# Mutating a minibinder against inosose dehydratase

The target was inosose dehydratase, an enzyme of bacterial inositol catabolism. Its binding site combined a short helical stretch bearing acidic side chains with neighboring loops rich in aromatic residues and lysines.

Target sequence: MRPRISAFPKCYLDAIAGERSMTVFEWIELAQGLPAEGLEMYDGFFTSTEDAYIDEVAAAVHRAGFVVPMLCCSPDFTNPEASQREAAVQRQLEMIRVAHRLGGEGTVCRVLSGQRYPEVEREQGIQWVRECIDQLLPTARGLGIILGLENHYKDGFWKYPEFAQKQDVFLELLNAIPETEFFGVQYDPSNAIVAGDDPIELLRAVAPRVVSMHASDRYLEEGASLESLKQSDGTLGYSSSLKHGVTGKGLNDYDAIFSILASHNYTGWISIEDGMNGMDEMRESLEFLHSMVDKYFPQA

Starting binder, 75 residues: MSKAVKELREFLEADPERAWEELFYLVIEVKEAKVKLGEVSDEEFQELYRLVRKYLKKHFGDDWIEYLLNLFFLY

Computed backbone of the complex, before any changes:
Amino acid sequence: MRPRISAFPKCYLDAIAGERSMTVFEWIELAQGLPAEGLEMYDGFFTSTEDAYIDEVAAAVHRAGFVVPMLCCSPDFTNPEASQREAAVQRQLEMIRVAHRLGGEGTVCRVLSGQRYPEVEREQGIQWVRECIDQLLPTARGLGIILGLENHYKDGFWKYPEFAQKQDVFLELLNAIPETEFFGVQYDPSNAIVAGDDPIELLRAVAPRVVSMHASDRYLEEGASLESLKQSDGTLGYSSSLKHGVTGKGLNDYDAIFSILASHNYTGWISIEDGMNGMDEMRESLEFLHSMVDKYFPQA
Amino acid sequence: MSKAVKELREFLEADPERAWEELFYLVIEVKEAKVKLGEVSDEEFQELYRLVRKYLKKHFGDDWIEYLLNLFFLY
């Protein structure tokens, strides 16, 4: 009946998914004892999608005392080439199956809208994302997997920013998809800040449909201001003056966020997406989130 | 060696100071060559990843990991 807290190893993405100097299994062992109930997964952690390998990952997570609440994926549903959109759907169908093996029914499979290709008009992009999501829903429903569309600035592997980056496009896209049991929003307040939107205004608009949340924070470098970082397109972007840091004392108003979530009886997962300086930072952010759950979702 | 890989290697050898925009586009071209055209092997891409990582650590100081994440990972 209360939100549960999970960890995501932002400081180890390079080691696990980039350099491969740390395996996902070594991360699971390192995570033992963190004040979290789950470990969020990313498809880049895996060296195989074979059933036996995925089952081994899931078993390791369970032996360490965690569950898998979410698998992050970055499908590109707005590529102007139809064959590329079809390939993105086929890959995402595979990732839904992987999410089911990792965490079972109720696991969130995070999706994105796609890239904002210059030749793709807003209405056409919305229609393509809707068509792609519609193709995923029968499989998601059959396996009990929930699709979470994240408000997102730009996937790191993409050439162009997120298609549904800004609040108005995101809300229009969300409203075009009426499914509410197996599709919803993965809310990320820091992505809203980076996009130049108000994270609280966005949350009020999407709160009834939030199925999962990423929690992180951003800090202004001394002498910087949000106004000075705003670009001609209204975004702040990935500015060097907009730093990551421990969740709870930065630009995000977590009291307002948790108040809104509580008023909507949110019972989904909240996963940290920080810990840039290692395990101690990660632990501090997790403890902050637990304190907020205790404050806004008190046990009877 | 594909044209994209050659250009990225020449950039890294020249070692220009904090040339983020040029690095960003060169890495994009290599990623497109790897995915779309099949012209870059996993081994070659891994080598380039490590060279880019070294370049970022040298020129972007304490923030190097954020730039690396922006080039290669979810966020």
């Amino acid at each position: 009946m209360r939100p549960r807290i999970s960890a995501f190893p932002k400081c180890y993405l390079d080691a696990i998914a980039g350099e491969r100097s740390m395996t996902v299994f070594e991360w699971i062992e390192l995570a033992q004892g963190l004040p979290a109930e789950g470990l969020e997964m990313y498809d880049g952690f895996f060296t195989s999608t074979e059933d036996a390998y995925i089952d081994e990952v899931a078993a390791a997570v369970h032996r360490a005392g965690f569950v898998v609440p979410m698998l992050c994926c970055s499908p590109d549903f707005t590529n102007p080439e139809a064959s590329q959109r079809e390939a993105a759907v086929q890959r995402q169908l595979e990732m839904i199956r992987v999410a089911h093996r990792l965490g079972g029914e109720g696991t969130v499979c995070r999706v994105l809208s796609g890239q904002r290709y210059p030749e793709v008009e807003r209405e056409q992009g919305i229609q393509w994302v809707r068509e792609c999501i519609d193709q995923l829903l029968p499989t998601a429903r059959g396996l009990g997997i929930i699709l979470g569309l994240e408000n997102h600035y730009k996937d790191g592997f993409w050439k162009y920013p997120e298609f549904a980056q800004k609040q108005d496009v995101f809300l229009e896209l969300l409203n075009a998809i009426p499914e509410t049991e197996f599709f919803g929003v993965q809310y990320d307040p820091s992505n809203a800040i980076v996009a130049g939107d108000d994270p609280i205004e966005l949350l009020r608009a999407v709160a009834p449909r939030v199925v999962s949340m990423h929690a992180s924070d951003r800090y202004l470098e001394e002498g910087a201001s949000l106004e000075s970082l705003k670009q001609s397109d209204g975004t702040l972007g990935y500015s060097s003056s907009l730093k990551h840091g421990v969740t709870g004392k930065g630009l995000n108003d977590y009291d307002a966020i948790f108040s809104i979530l509580a008023s909507h009886n949110y019972t989904g997962w909240i996963s940290i997406e920080d810990g840039m300086n290692g395990m101690d930072e990660m632990r501090e952010s997790l403890e902050f989130l637990h304190s907020m759950v205790d404050k806004y979702f008190p046990q009877a | 060696m594909s044209k994209a890989v050659k250009e990225l290697r020449e950039f890294l050898e020249a070692d220009p100071e904090r040339a983020w925009e040029e690095l960003f586009y060169l890495v994009i071209e290599v990623k497109e060559a790897k995915v779309k055209l099949g012209e870059v092997s996993d081994e070659e891409f891994q080598e380039l990843y490590r060279l880019v990582r070294k370049y970022l650590k040298k020129h972007f100081g304490d923030d190097w990991i954020e730039y690396l994440l922006n080039l290669f990972f979810l966020y």

All structures and outcomes here came from computation, and none was measured. Each trial was built on the best design so far, called the reference, and compared with it.

## Trial 1: L71Q

L71Q was predicted to destabilize the complex severely. Binder L71, in helix 4, only grazed target G156, and the variant could not be placed reliably. So small a contact hardly explains the loss; perhaps the leucine supported the binder's own fold.

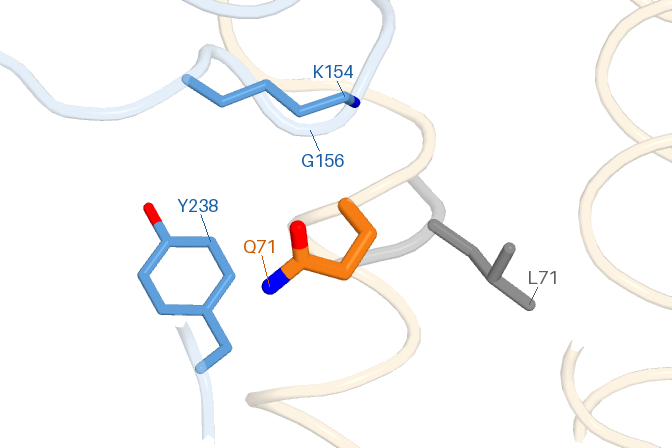
L71Q overlaid on the earlier pose near target K154, G156 and Y238, with the old side chain gray, the new one orange and target residues blue. These views use one predicted model apiece and draw its polar contacts as dashes; only those that persist from model to model count as bonds in the text.

## Trial 2: D63A

With D63A, predicted binding was greatly reduced. Binder D63, in helix 4, had formed a salt bridge with target K243. Alanine cannot pair with a lysine, which may be why no dependable pose emerged.

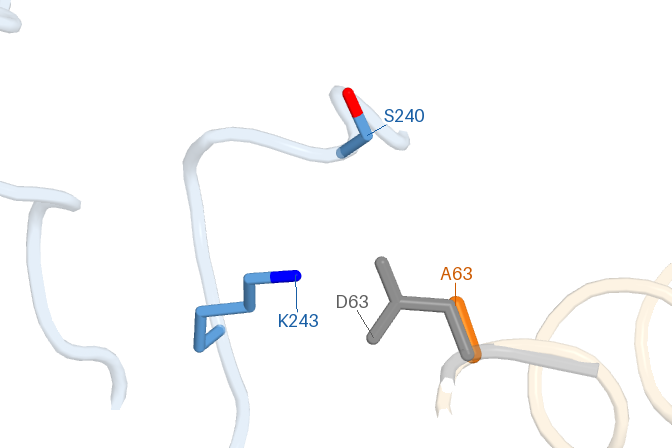
D63A overlaid on the earlier pose, beside target S240 and K243.

## Trial 3: F72N

F72N sharply reduced predicted binding and left the pose uncertain. Binder F72 had touched target G156 and F157 only lightly. As with its neighbor L71, a polar replacement may have disturbed hydrophobic packing within the binder.

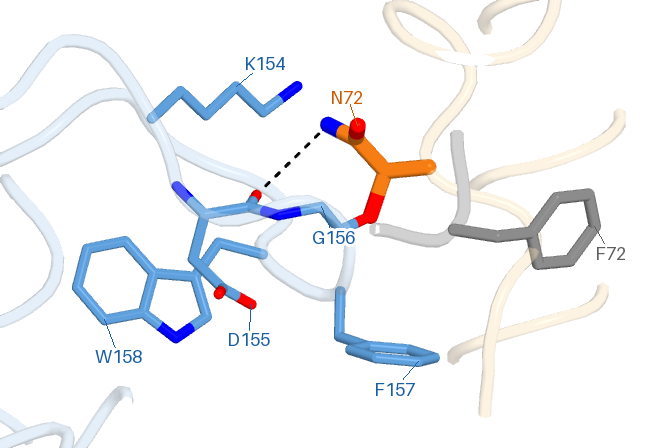
F72N beside the target loop from K154 to W158.

## Trial 4: L68M

L68M was predicted to destabilize the complex. Leucine at this helix 4 position packed against target D14, whereas the more flexible methionine barely reached it. Binder E32 gained a salt bridge to target K159 and binder W64 settled against D14, but binder R53 and E66 lost their packing on target E19 and H244, respectively.

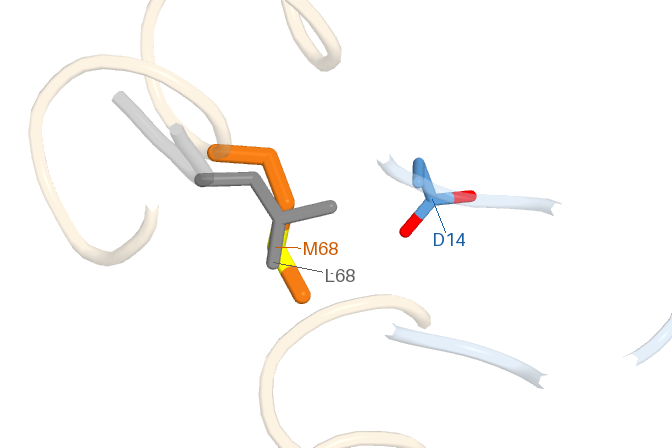
L68M next to target D14.

## Trial 5: R53E

Predicted binding fell steeply with R53E. From helix 3, binder R53 had formed salt bridges with both target D14 and E19. The variant had no trustworthy pose, plausibly because a third carboxylate turned attraction into repulsion.

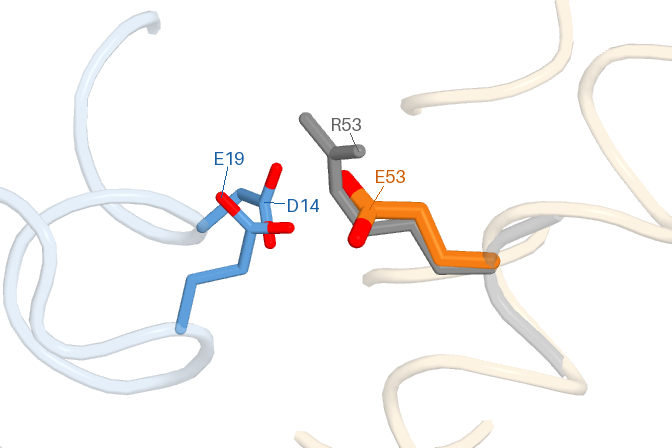
R53E overlaid on the earlier pose, with target D14 and E19.

## Trial 6: I28M, R50K and W64Y

Together, I28M, R50K and W64Y reduced predicted binding. In the reference, binder I28 lay against target K159, R50 hydrogen-bonded to the backbone of target E19, and W64 brushed target D14. The substitutions were conservative, yet the pose became uncertain, and none could be blamed individually.

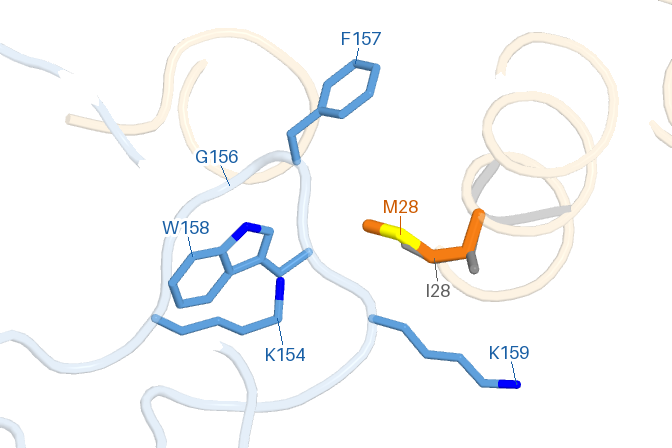
I28M overlaid on the earlier pose, near target K154 and G156 through K159.

## Trial 7: V35A

V35A was predicted to destabilize the complex. Binder V35, in helix 2, sat at the edge of target F157. Alanine may have offered that ring too little hydrophobic surface, although without a reliable pose this remained a guess.

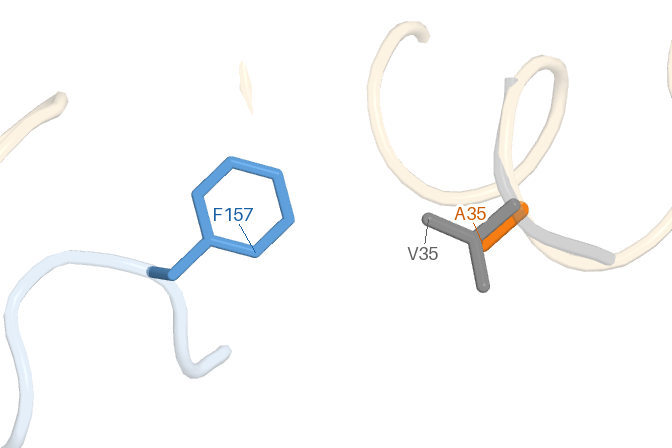
V35A overlaid on the earlier pose, beside target F157.

## Trial 8: E32K, R53M and Y75D

Combining E32K, R53M and Y75D greatly reduced predicted binding, and no convincing pose was found. Binder E32 had been just within reach of target K159, R53 had paired with target D14 and E19, and the terminal Y75 had packed against target F8, K10, L13 and E273. Like charges beside K159, lost salt bridges and a missing ring could each have contributed.

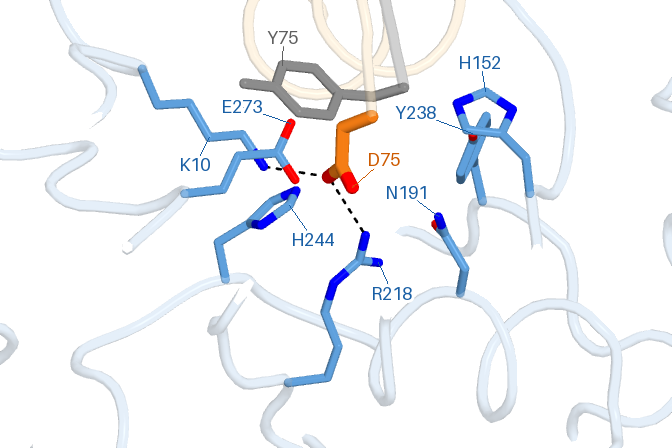
Y75D among target residues including K10, Y238, H244 and E273.

## Trial 9: L68P

L68P was predicted to destabilize the complex strongly. Binder L68 had rested on target D14, and the variant could not be positioned with confidence. Proline lacks the amide hydrogen a helix needs, so it probably distorted helix 4 as well.

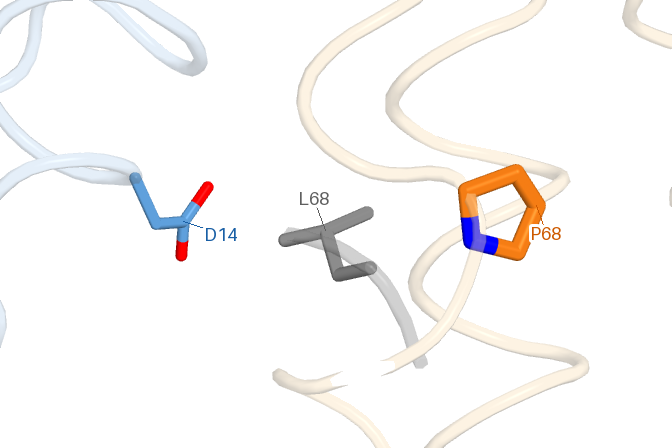
L68P overlaid on the earlier pose, next to target D14.

## Trial 10: N70W

With N70W, predicted binding was greatly improved. The asparagine in helix 4 had packed only on target Y238. Tryptophan kept that contact, reached target Y153, K154, T235, L236 and G237, and hydrogen-bonded to the T235 backbone. Its broad ring apparently filled space between two loops that asparagine could not span.

Elsewhere, binder W20 gained a hydrogen bond to the backbone of target L236, binder L74 reached target F8, and binder Y75 exchanged target E273 for H244. This variant became the reference.

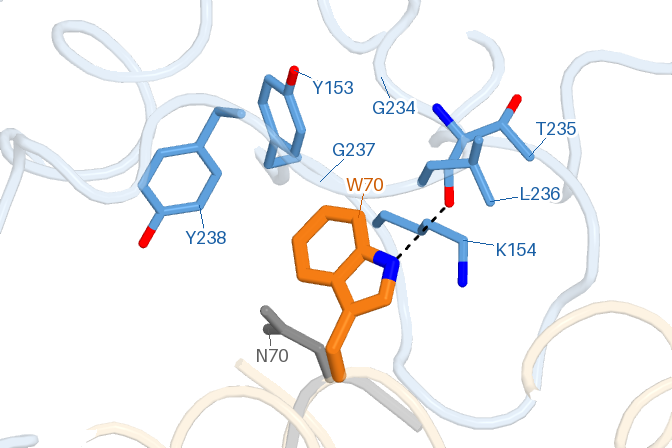
N70W with target Y153, K154 and G234 through Y238.

## Trial 11: I28Y, L69I and L74P

I28Y, L69I and L74P together were predicted to stabilize the complex further. Binder Y28 packed on target K159, as isoleucine had. At binder position 69, isoleucine kept target M276 but gave up K10 and L13. In the binder's tail, P74 kept target Y42 and traded F8 and C72 for D155, while binder F73 gained Y42 and Y75 left target H244.

Proline may have stiffened the tail in a useful shape, but the trial did not separate the mutations. All three were carried forward with W70 as the new reference.

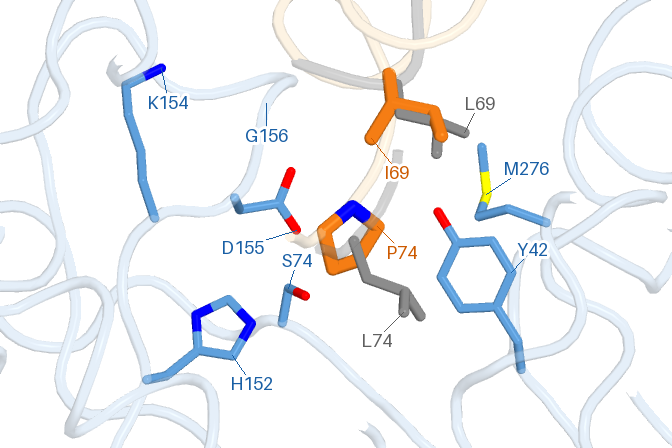
L74P and L69I with target residues including Y42, D155 and M276.

## Trial 12: Y28H, L68W and F73L

Predicted binding was much reduced by Y28H, L68W and F73L, with the pose left in doubt. Binder Y28 had lain on target K159 and L68 on target D14. Binder F73 had packed against target L13, D14, A17 and Y42, with a backbone hydrogen bond to G156. Shrinking that ring to leucine or crowding position 68 could have been responsible, as could the histidine.

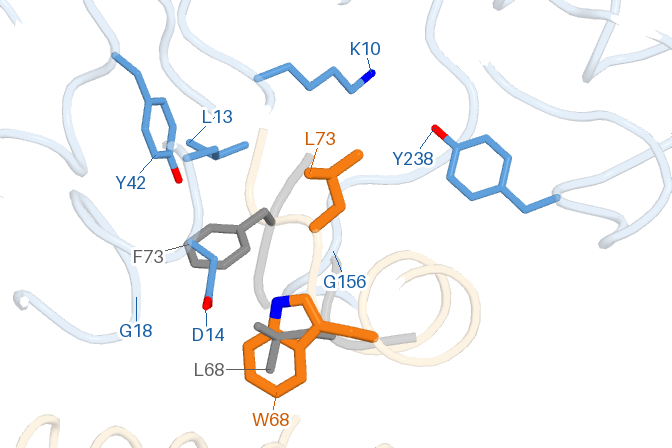
F73L and L68W near target residues including L13, D14, Y42 and G156.

## Trial 13: L68F

L68F caused a large drop in predicted binding. Phenylalanine still packed on target D14, and binder E66 gained contacts with target H244. However, binder K31 and R50 lost hydrogen bonds to the backbones of target F157 and E19, respectively, and binder K36 lost its salt bridge to target E81. These scattered losses suggested that the ring shifted the binder's seating.

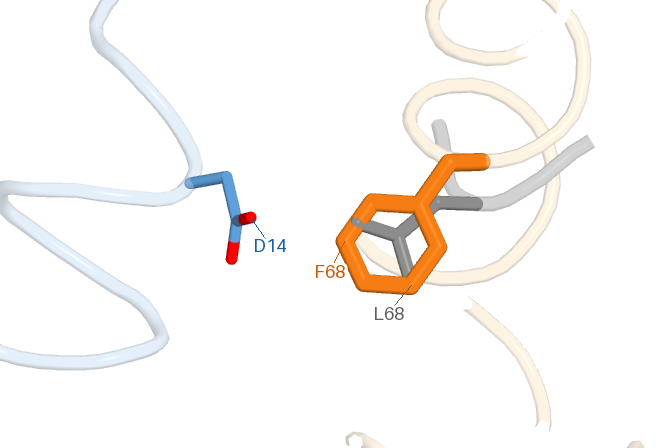
L68F against target D14.

## Trial 14: K31L, W64K and Y75Q

The combination of K31L, W64K and Y75Q was predicted to destabilize the complex severely and gave no reliable pose. Binder K31 had hydrogen-bonded to the backbones of target G156 and F157, which a leucine side chain cannot do, while W64 only skimmed target D14. In this reference, binder Y75 packed among target Y153, K154, G156 and Y238 and hydrogen-bonded to the K154 and G234 backbones. Losing the lysine or the tyrosine seemed the likelier cause, though neither was tested alone.

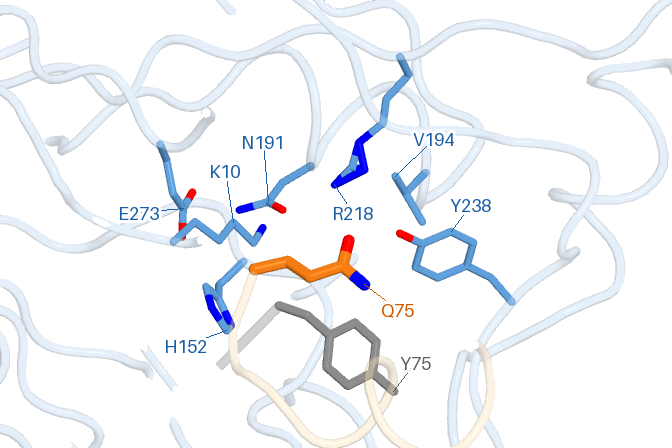
Y75Q overlaid on the earlier pose, near target residues including H152, N191 and Y238.

## The resulting design

The best design came from trial 11 and carried I28Y, L69I, N70W and L74P. Its predicted binding was greatly improved over the start, and its interface was modelled with confidence.

Final binder sequence: MSKAVKELREFLEADPERAWEELFYLVYEVKEAKVKLGEVSDEEFQELYRLVRKYLKKHFGDDWIEYLIWLFFPY

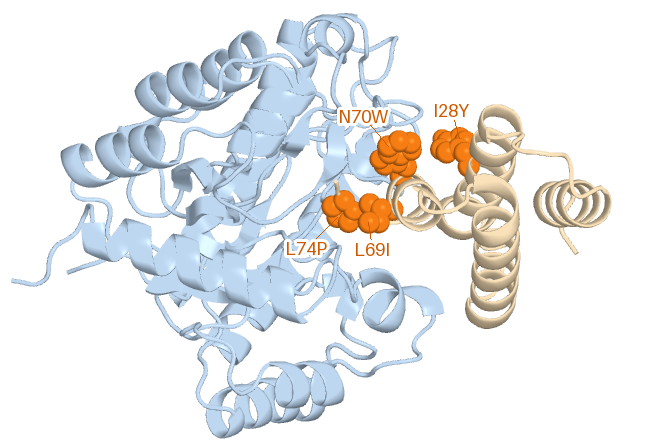
The final complex, with the target pale blue, the binder pale orange and the side chains changed from the start as orange spheres.

## What the target wants from a binder

The predictions favored tryptophan at binder position 70, against target G237 and Y238 in the final model; it was the only mutation to help on its own. They also favored charge pairing, with binder R53 facing target D14 and E19 and binder D63 facing target K243. Leucine suited binder position 68 better than any replacement tried.

Binder Y28, I69 and P74 were supported only as a set. The aromatic binder residues F73 and Y75, and K31 with its hydrogen bonds to the target backbone, looked worth keeping, though they were changed only in combinations.

The predictions argued against an acid at binder position 53, alanine at 35 or 63, methionine, proline or phenylalanine at 68, and the polar substitutions tried at 71 and 72. Even residues that scarcely touched the target were not safe to replace.